# Variants of an antibody Fv against dynein light chain roadblock

The target is dynein light chain roadblock: MVGEAAAVLPGSAEVEETLKRIQSQKGVQGIIVVNSEGIPIKSTMDNSTTIQYAGLMHSFIMKARSTVRDIDPQNDLTFLRIRSKKNEIMVAPDKDYFLIVIQNPTE

The starting Fv, numbered sequentially along each chain, is: VH: QVQLVQSGAEVKKPGASVKVSCKASGYSFTDYDIHWVRQAPGQGLEWMGYIFPKWNFKKYNEKFKGKATMTSDTSASTAYMELSSLRSDDTAVYYCARDLDVIHAMDYWGQGTTVTVSS VL: DIVMTQSPSTLSASVGDRVTITCKASQSISNLLAWYQQKPGKAPKLLISDATTLQSGVPSRFSGSGSGTEFTLTISSLQPDDFATYFCQQDDKAPFTFGQGTKLEIK

All structures and shifts in binding described here are computational predictions, unconfirmed by measurement.

## Heavy-chain F57K

The first step replaces an aromatic ring in CDR-H2 with a flexible, positively charged side chain. The starting Fv cannot be placed reliably on the target, so the contacts of F57 are unknown. All told, the F57K variant is predicted to bind more weakly. Its placement is also uncertain, and the start remains the parent sequence, on which changes are made until one improves it.

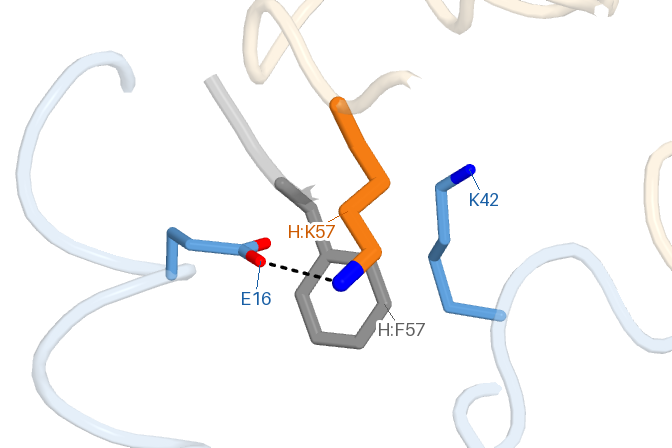
Heavy-chain F57K near target E16 and K42, with the old side chain gray, the new one orange and target residues blue. In every panel, a dashed line is a polar contact in that particular model; some don't hold up in repeat predictions, and the text doesn't count them.

## Heavy-chain F52G

This change removes another CDR-H2 ring of unknown contacts and frees the backbone. With F52G, the modelled complex seems more loosely bound. No dependable structure explains why, and F52 stays.

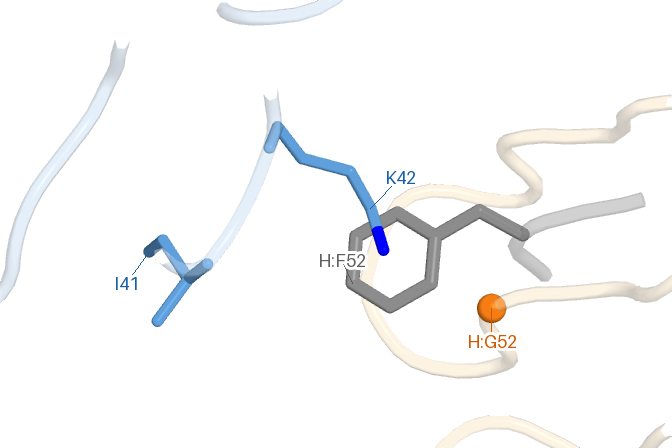
Heavy-chain F52G beside target I41 and K42.

## Heavy-chain W55F + light-chain D92T

A CDR-H2 ring shrinks while CDR-L3 loses a negative charge, both at positions with unresolved partners. Next to the parent sequence, the variant is predicted to bind worse. The two effects cannot be separated here, and neither change is kept.

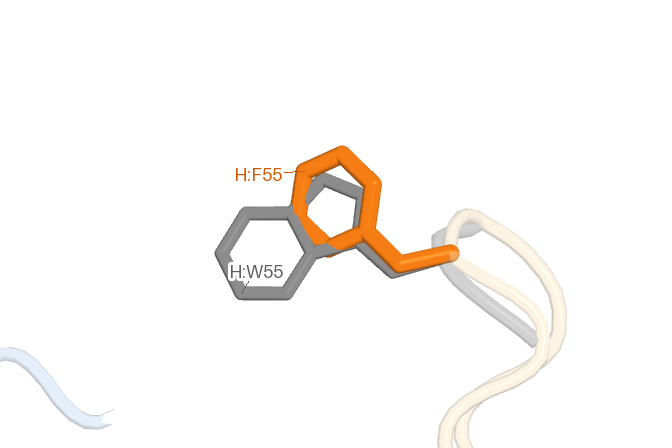
Heavy-chain W55F, with the old binder laid onto the new pose and no target residue near enough to draw.

## Heavy-chain I103G

Glycine replaces a branched hydrophobic residue in CDR-H3, whose contacts are likewise undefined. Given I103G, the model would expect diminished binding. The complex remains too uncertain to interpret, and the parent sequence stands.

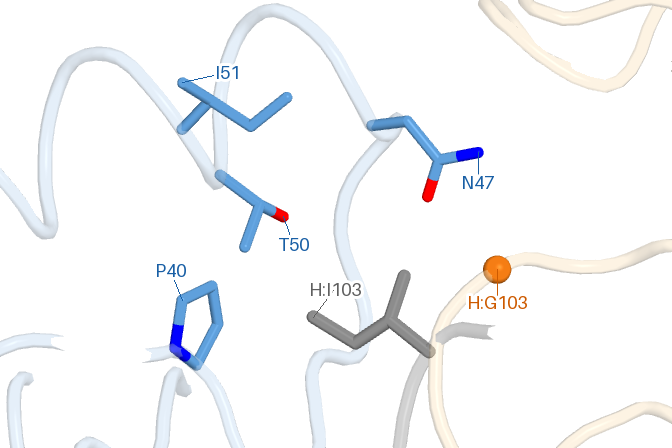
Heavy-chain I103G with target P40, N47, T50 and I51.

## Heavy-chain W55F

The CDR-H2 tryptophan now becomes phenylalanine on its own. All told, this variant is predicted to bind more weakly and is dropped. Lost aromatic surface may matter, although no reliable contacts are available to show it.

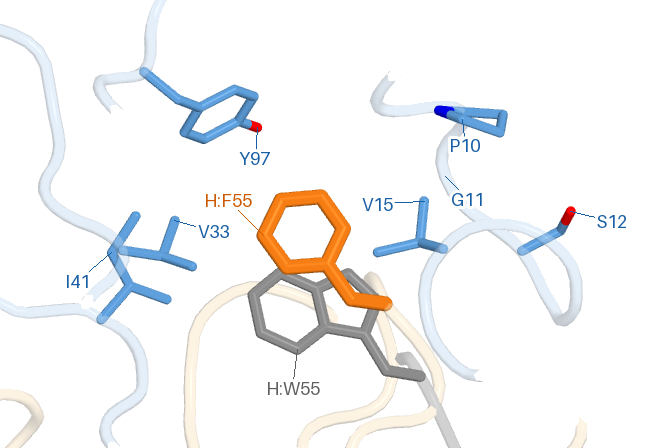
Heavy-chain W55F among target residues including V15, V33, I41 and Y97.

## Heavy-chain K58H

A CDR-H2 lysine with no assignable partner becomes a shorter, largely neutral histidine. With K58H, the modelled complex seems more tightly bound, and the variant becomes the parent sequence. The Fv now adopts a well-defined position, with H58 grazing E16 in a target helix. So slight a contact does not by itself explain the gain.

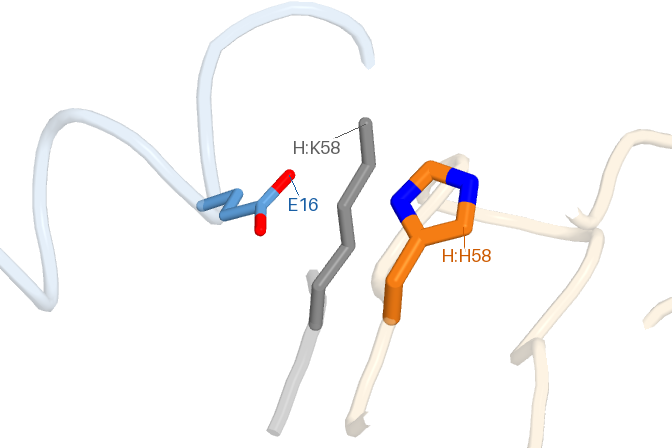
Heavy-chain K58H beside target E16.

## Light-chain L32F

L32 in CDR-L1, which rests against the helical target residues N47, S48 and I51, becomes phenylalanine. Next to the parent sequence, the L32F variant is predicted to bind worse. The Fv sits differently, with the ring reaching N47 and I51 but missing S48. The bulkier, flat side chain probably fits this surface less well, and leucine stays.

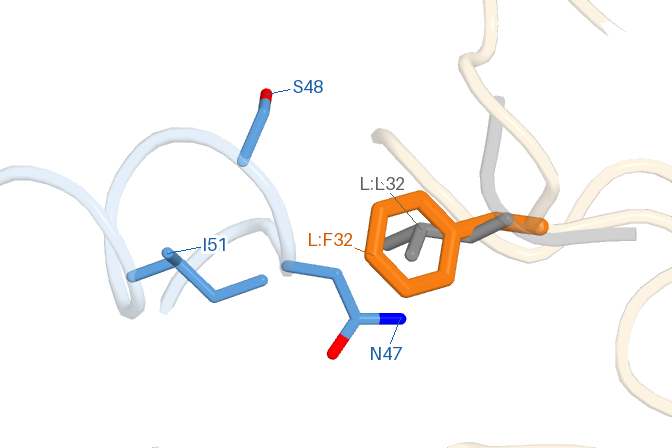
Light-chain L32F with target N47, S48 and I51.

## Light-chain L32M

Methionine replaces the same leucine against target N47, S48 and I51. Given L32M, the model would expect diminished binding, and the change is set aside. The Fv no longer has a reliable placement. Since both a ring and a flexible chain fare worse, leucine's compact, branched shape may matter more than hydrophobicity alone.

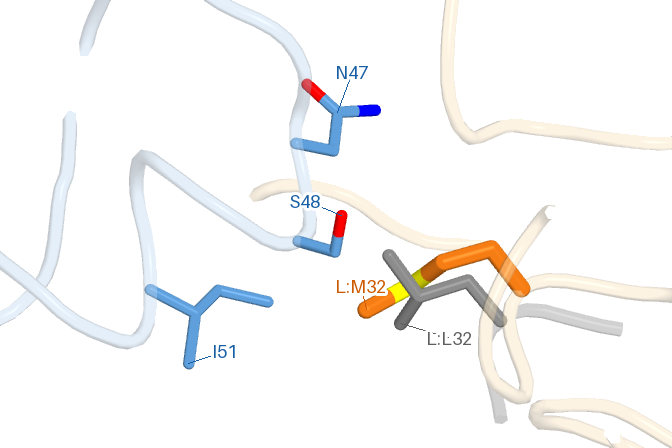
Light-chain L32M with target N47, S48 and I51.

## Heavy-chain W55F + I103G

This step shrinks two side chains: W55 lies against target S12, V15, V33, I41, K42 and Y97, and I103 against target P40 and N47. All told, the variant is predicted to bind far more weakly and is discarded. Its position is unresolved. Lost packing is a plausible cause, but the pair does not reveal each change's share.

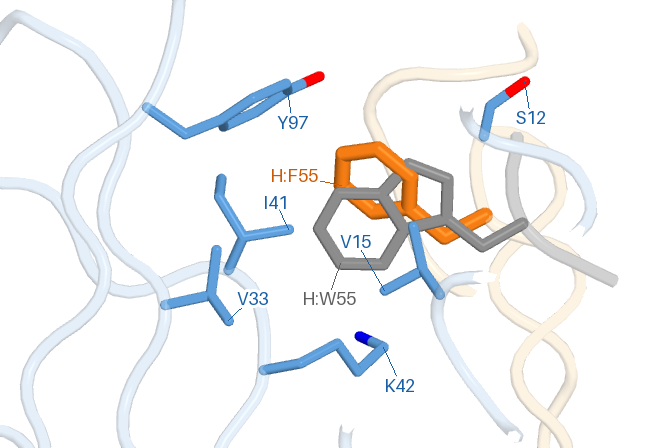
Heavy-chain W55F, with the variant laid onto the earlier design's pose, near target S12, V15, V33, I41, K42 and Y97.

## Heavy-chain D33W + H58N

D33 in CDR-H1 forms a salt bridge with target K42, while H58 only brushes target E16. With D33W + H58N, the modelled complex seems more loosely bound, and neither change is kept. No trustworthy arrangement emerges. Tryptophan cannot form the salt bridge, which may account for the loss, though the asparagine could also contribute.

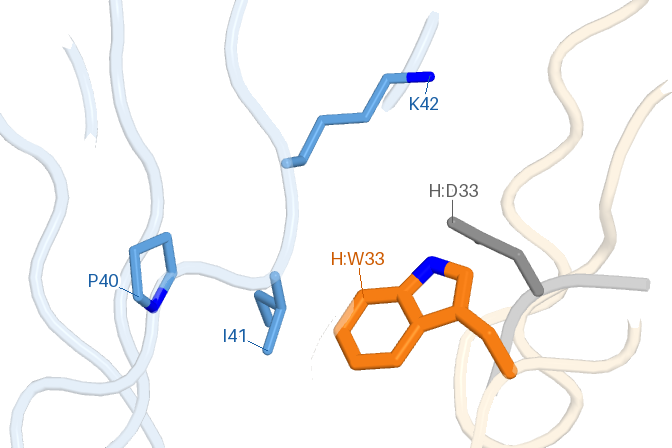
Heavy-chain D33W near target P40, I41 and K42.

## Heavy-chain W55F on the K58H background

Phenylalanine again replaces W55, which spans target S12, V15, V33, I41, K42 and Y97, this time with heavy-chain I103 intact. Next to the parent sequence, the variant is predicted to bind far worse, and W55 stays. This change alone is enough to leave the Fv without a dependable position, suggesting that the broad indole anchors it on a largely hydrophobic patch.

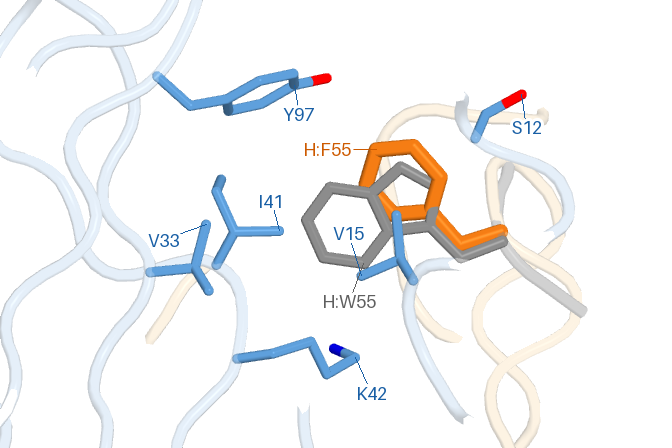
Heavy-chain W55F, with the variant superposed on the earlier design's pose, beside target S12, V15, V33, I41, K42 and Y97.

## Heavy-chain D101L + light-chain D91Y

Two acidic residues are replaced. Heavy-chain D101 in CDR-H3 has no consistent partner, and light-chain D91 in CDR-L3 hydrogen-bonds through its backbone to target N47. Given both changes, the model would expect improved binding, and both join the parent sequence. L101 packs against target I39 and I41, while Y91 preserves the backbone bond. The new hydrophobic contact is a plausible reason, as is reduced negative charge, but neither change is tested alone.

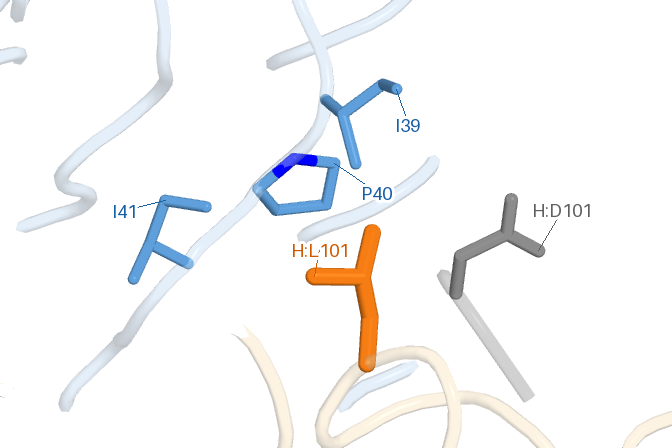
Heavy-chain D101L, with the old binder laid onto the new pose, near target I39, P40 and I41.

## Heavy-chain W55F on the updated parent sequence

W55 still covers target S12, V15, V33, I41, K42 and Y97 when phenylalanine is substituted here. All told, the variant is predicted to bind more weakly and is not kept. The smaller ring misses V33 and K42, and the Fv shifts. Heavy-chain F57 gains target V15, but heavy-chain D33, Y50 and F52 all lose target K42. The tryptophan therefore appears to help hold its neighbours around that lysine.

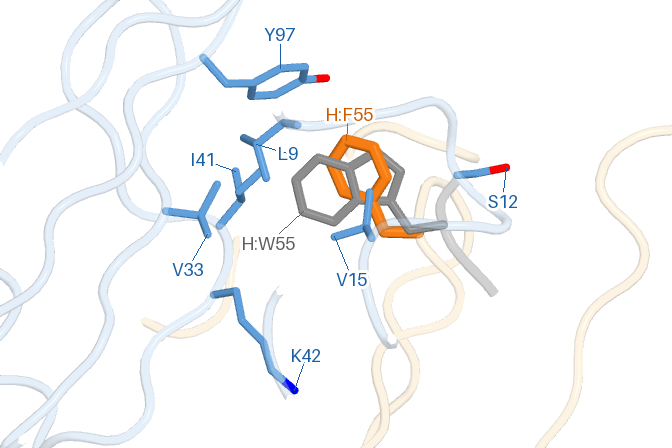
Heavy-chain W55F among target L9, S12, V15, V33, I41, K42 and Y97.

## Heavy-chain F52T

F52, lying against I41 and K42 on a target strand, becomes a small, polar threonine. With F52T, the modelled complex seems more loosely bound, so F52 remains. Threonine only skims I41, and although heavy-chain F57 reaches target V15, heavy-chain D33 and Y50 lose K42. As glycine also fares worse here, the ring's bulk probably supports this part of the interface.

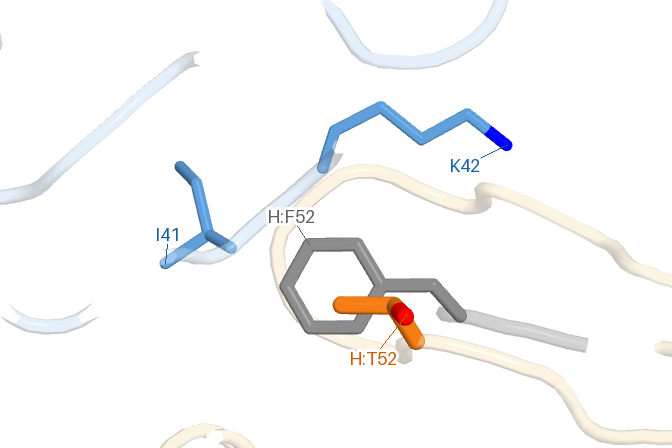
Heavy-chain F52T beside target I41 and K42.

## Heavy-chain I103G on the updated parent sequence

I103, now in contact with target P40, N47 and I51, is again reduced to glycine. Next to the parent sequence, the variant is predicted to bind far better and is carried forward. G103 scarcely meets N47 and I51, yet heavy-chain V102 gains target N47, heavy-chain F57 reaches target L19, and the heavy-chain H58 backbone hydrogen-bonds to target E16. Light-chain K93 loses target D46.

Removing bulk may let the loops settle more closely. Because the same change is unfavourable in the starting Fv, its benefit seems to depend on one or more of the changes retained since.

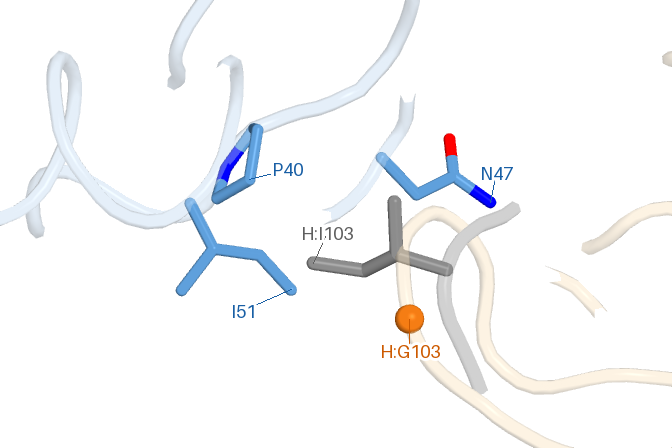
Heavy-chain I103G with target P40, N47 and I51.

## Heavy-chain D33R

This step reverses the charge of the aspartate paired with target K42. Given D33R, the model would expect greatly diminished binding, and D33 stays. Arginine hydrogen-bonds to the backbone of target P40 and I41, and heavy-chain L101 regains target I39. However, the salt bridge disappears, and heavy-chain Y50, F52 and W55 all lose K42. A positive charge probably drives the lysine from its aromatic surroundings.

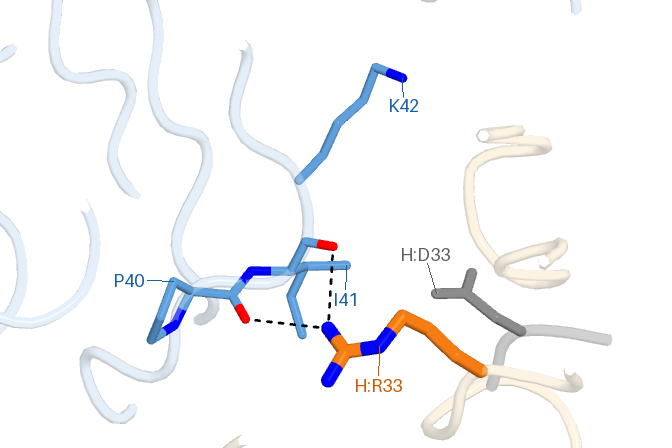
Heavy-chain D33R near target P40, I41 and K42.

## Heavy-chain Y50K + L101I

Y50 in CDR-H2 leans on target K42, and L101 on target I41. All told, the Y50K + L101I variant is predicted to bind far more weakly and is discarded. K50 finds no stable partner, whereas I101 contacts target I39 and I41, and heavy-chain V102 also gains I41. Target K42 loses heavy-chain D33, F52 and W55. Repulsion between the lysines would fit this pattern, though the two changes are not separated.

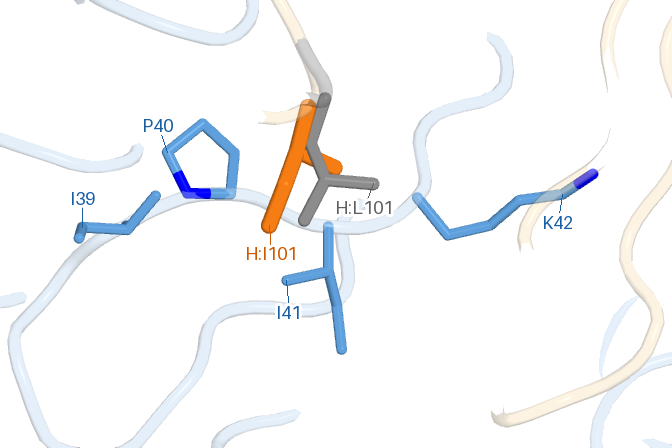
Heavy-chain L101I with target I39, P40, I41 and K42.

## Heavy-chain W55I

Isoleucine replaces the indole that covers target V15, V33, I41, K42 and Y97. With W55I, the modelled complex seems far more loosely bound, and the parent sequence stands. I55 reaches only target S12 and V15. Heavy-chain Y50 and F57 lose target K42 and L19, respectively, and heavy-chain H58 loses a hydrogen bond to target E16, while light-chain K93 regains target D46. A smaller hydrophobic side chain apparently cannot bridge the target's helix and strands.

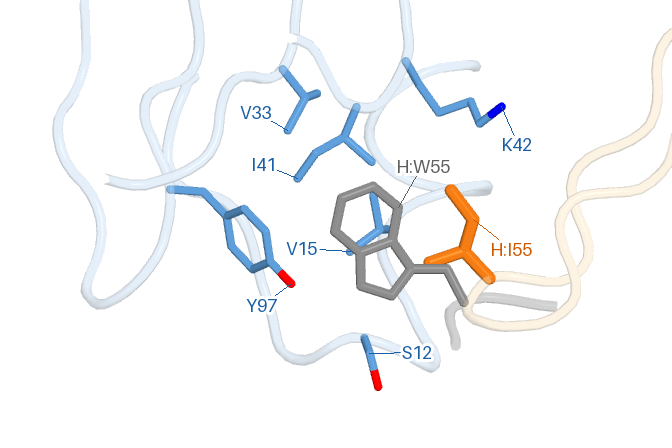
Heavy-chain W55I among target S12, V15, V33, I41, K42 and Y97.

## Heavy-chain K58H + D101L + I103G + light-chain D91Y

The best design of the series carries these four changes. Its interface is modelled with confidence, and it is predicted to bind far better than the start.

Its sequence is: VH: QVQLVQSGAEVKKPGASVKVSCKASGYSFTDYDIHWVRQAPGQGLEWMGYIFPKWNFHKYNEKFKGKATMTSDTSASTAYMELSSLRSDDTAVYYCARDLLVGHAMDYWGQGTTVTVSS VL: DIVMTQSPSTLSASVGDRVTITCKASQSISNLLAWYQQKPGKAPKLLISDATTLQSGVPSRFSGSGSGTEFTLTISSLQPDDFATYFCQQYDKAPFTFGQGTKLEIK

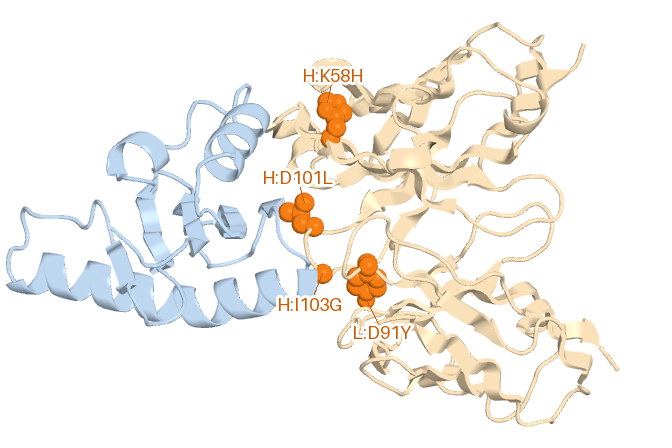
The whole final complex, with the target pale blue, the binder pale orange and side chains that differ from the start as orange spheres.

The predictions favour a binder that surrounds target K42 with an acid at heavy-chain 33 and aromatic rings at heavy-chain 50, 52, 55 and 57. Tryptophan is preferred at 55, where it also covers target V15, V33, I41 and Y97. Histidine at heavy-chain 58 offers hydrogen bonds to target E16. In CDR-H3, the favoured combination places hydrophobic L101 on target I41 and V102 on target P40, N47, T50 and I51, followed by glycine at 103, whose benefit appears only in the later background.

On the light chain, the predictions favour leucine at 32 against target N47, S48 and I51. Light-chain Y91 and D92 hydrogen-bond to target N47, and D92 also to S48, although it sits near the like charge of target D46.

The predictions argue against shrinking heavy-chain 52 or 55, replacing light-chain L32 with a ring or a flexible chain, and introducing positive charge near target K42. In these variants, contacts gained elsewhere do not make up for disrupting the cluster around that lysine.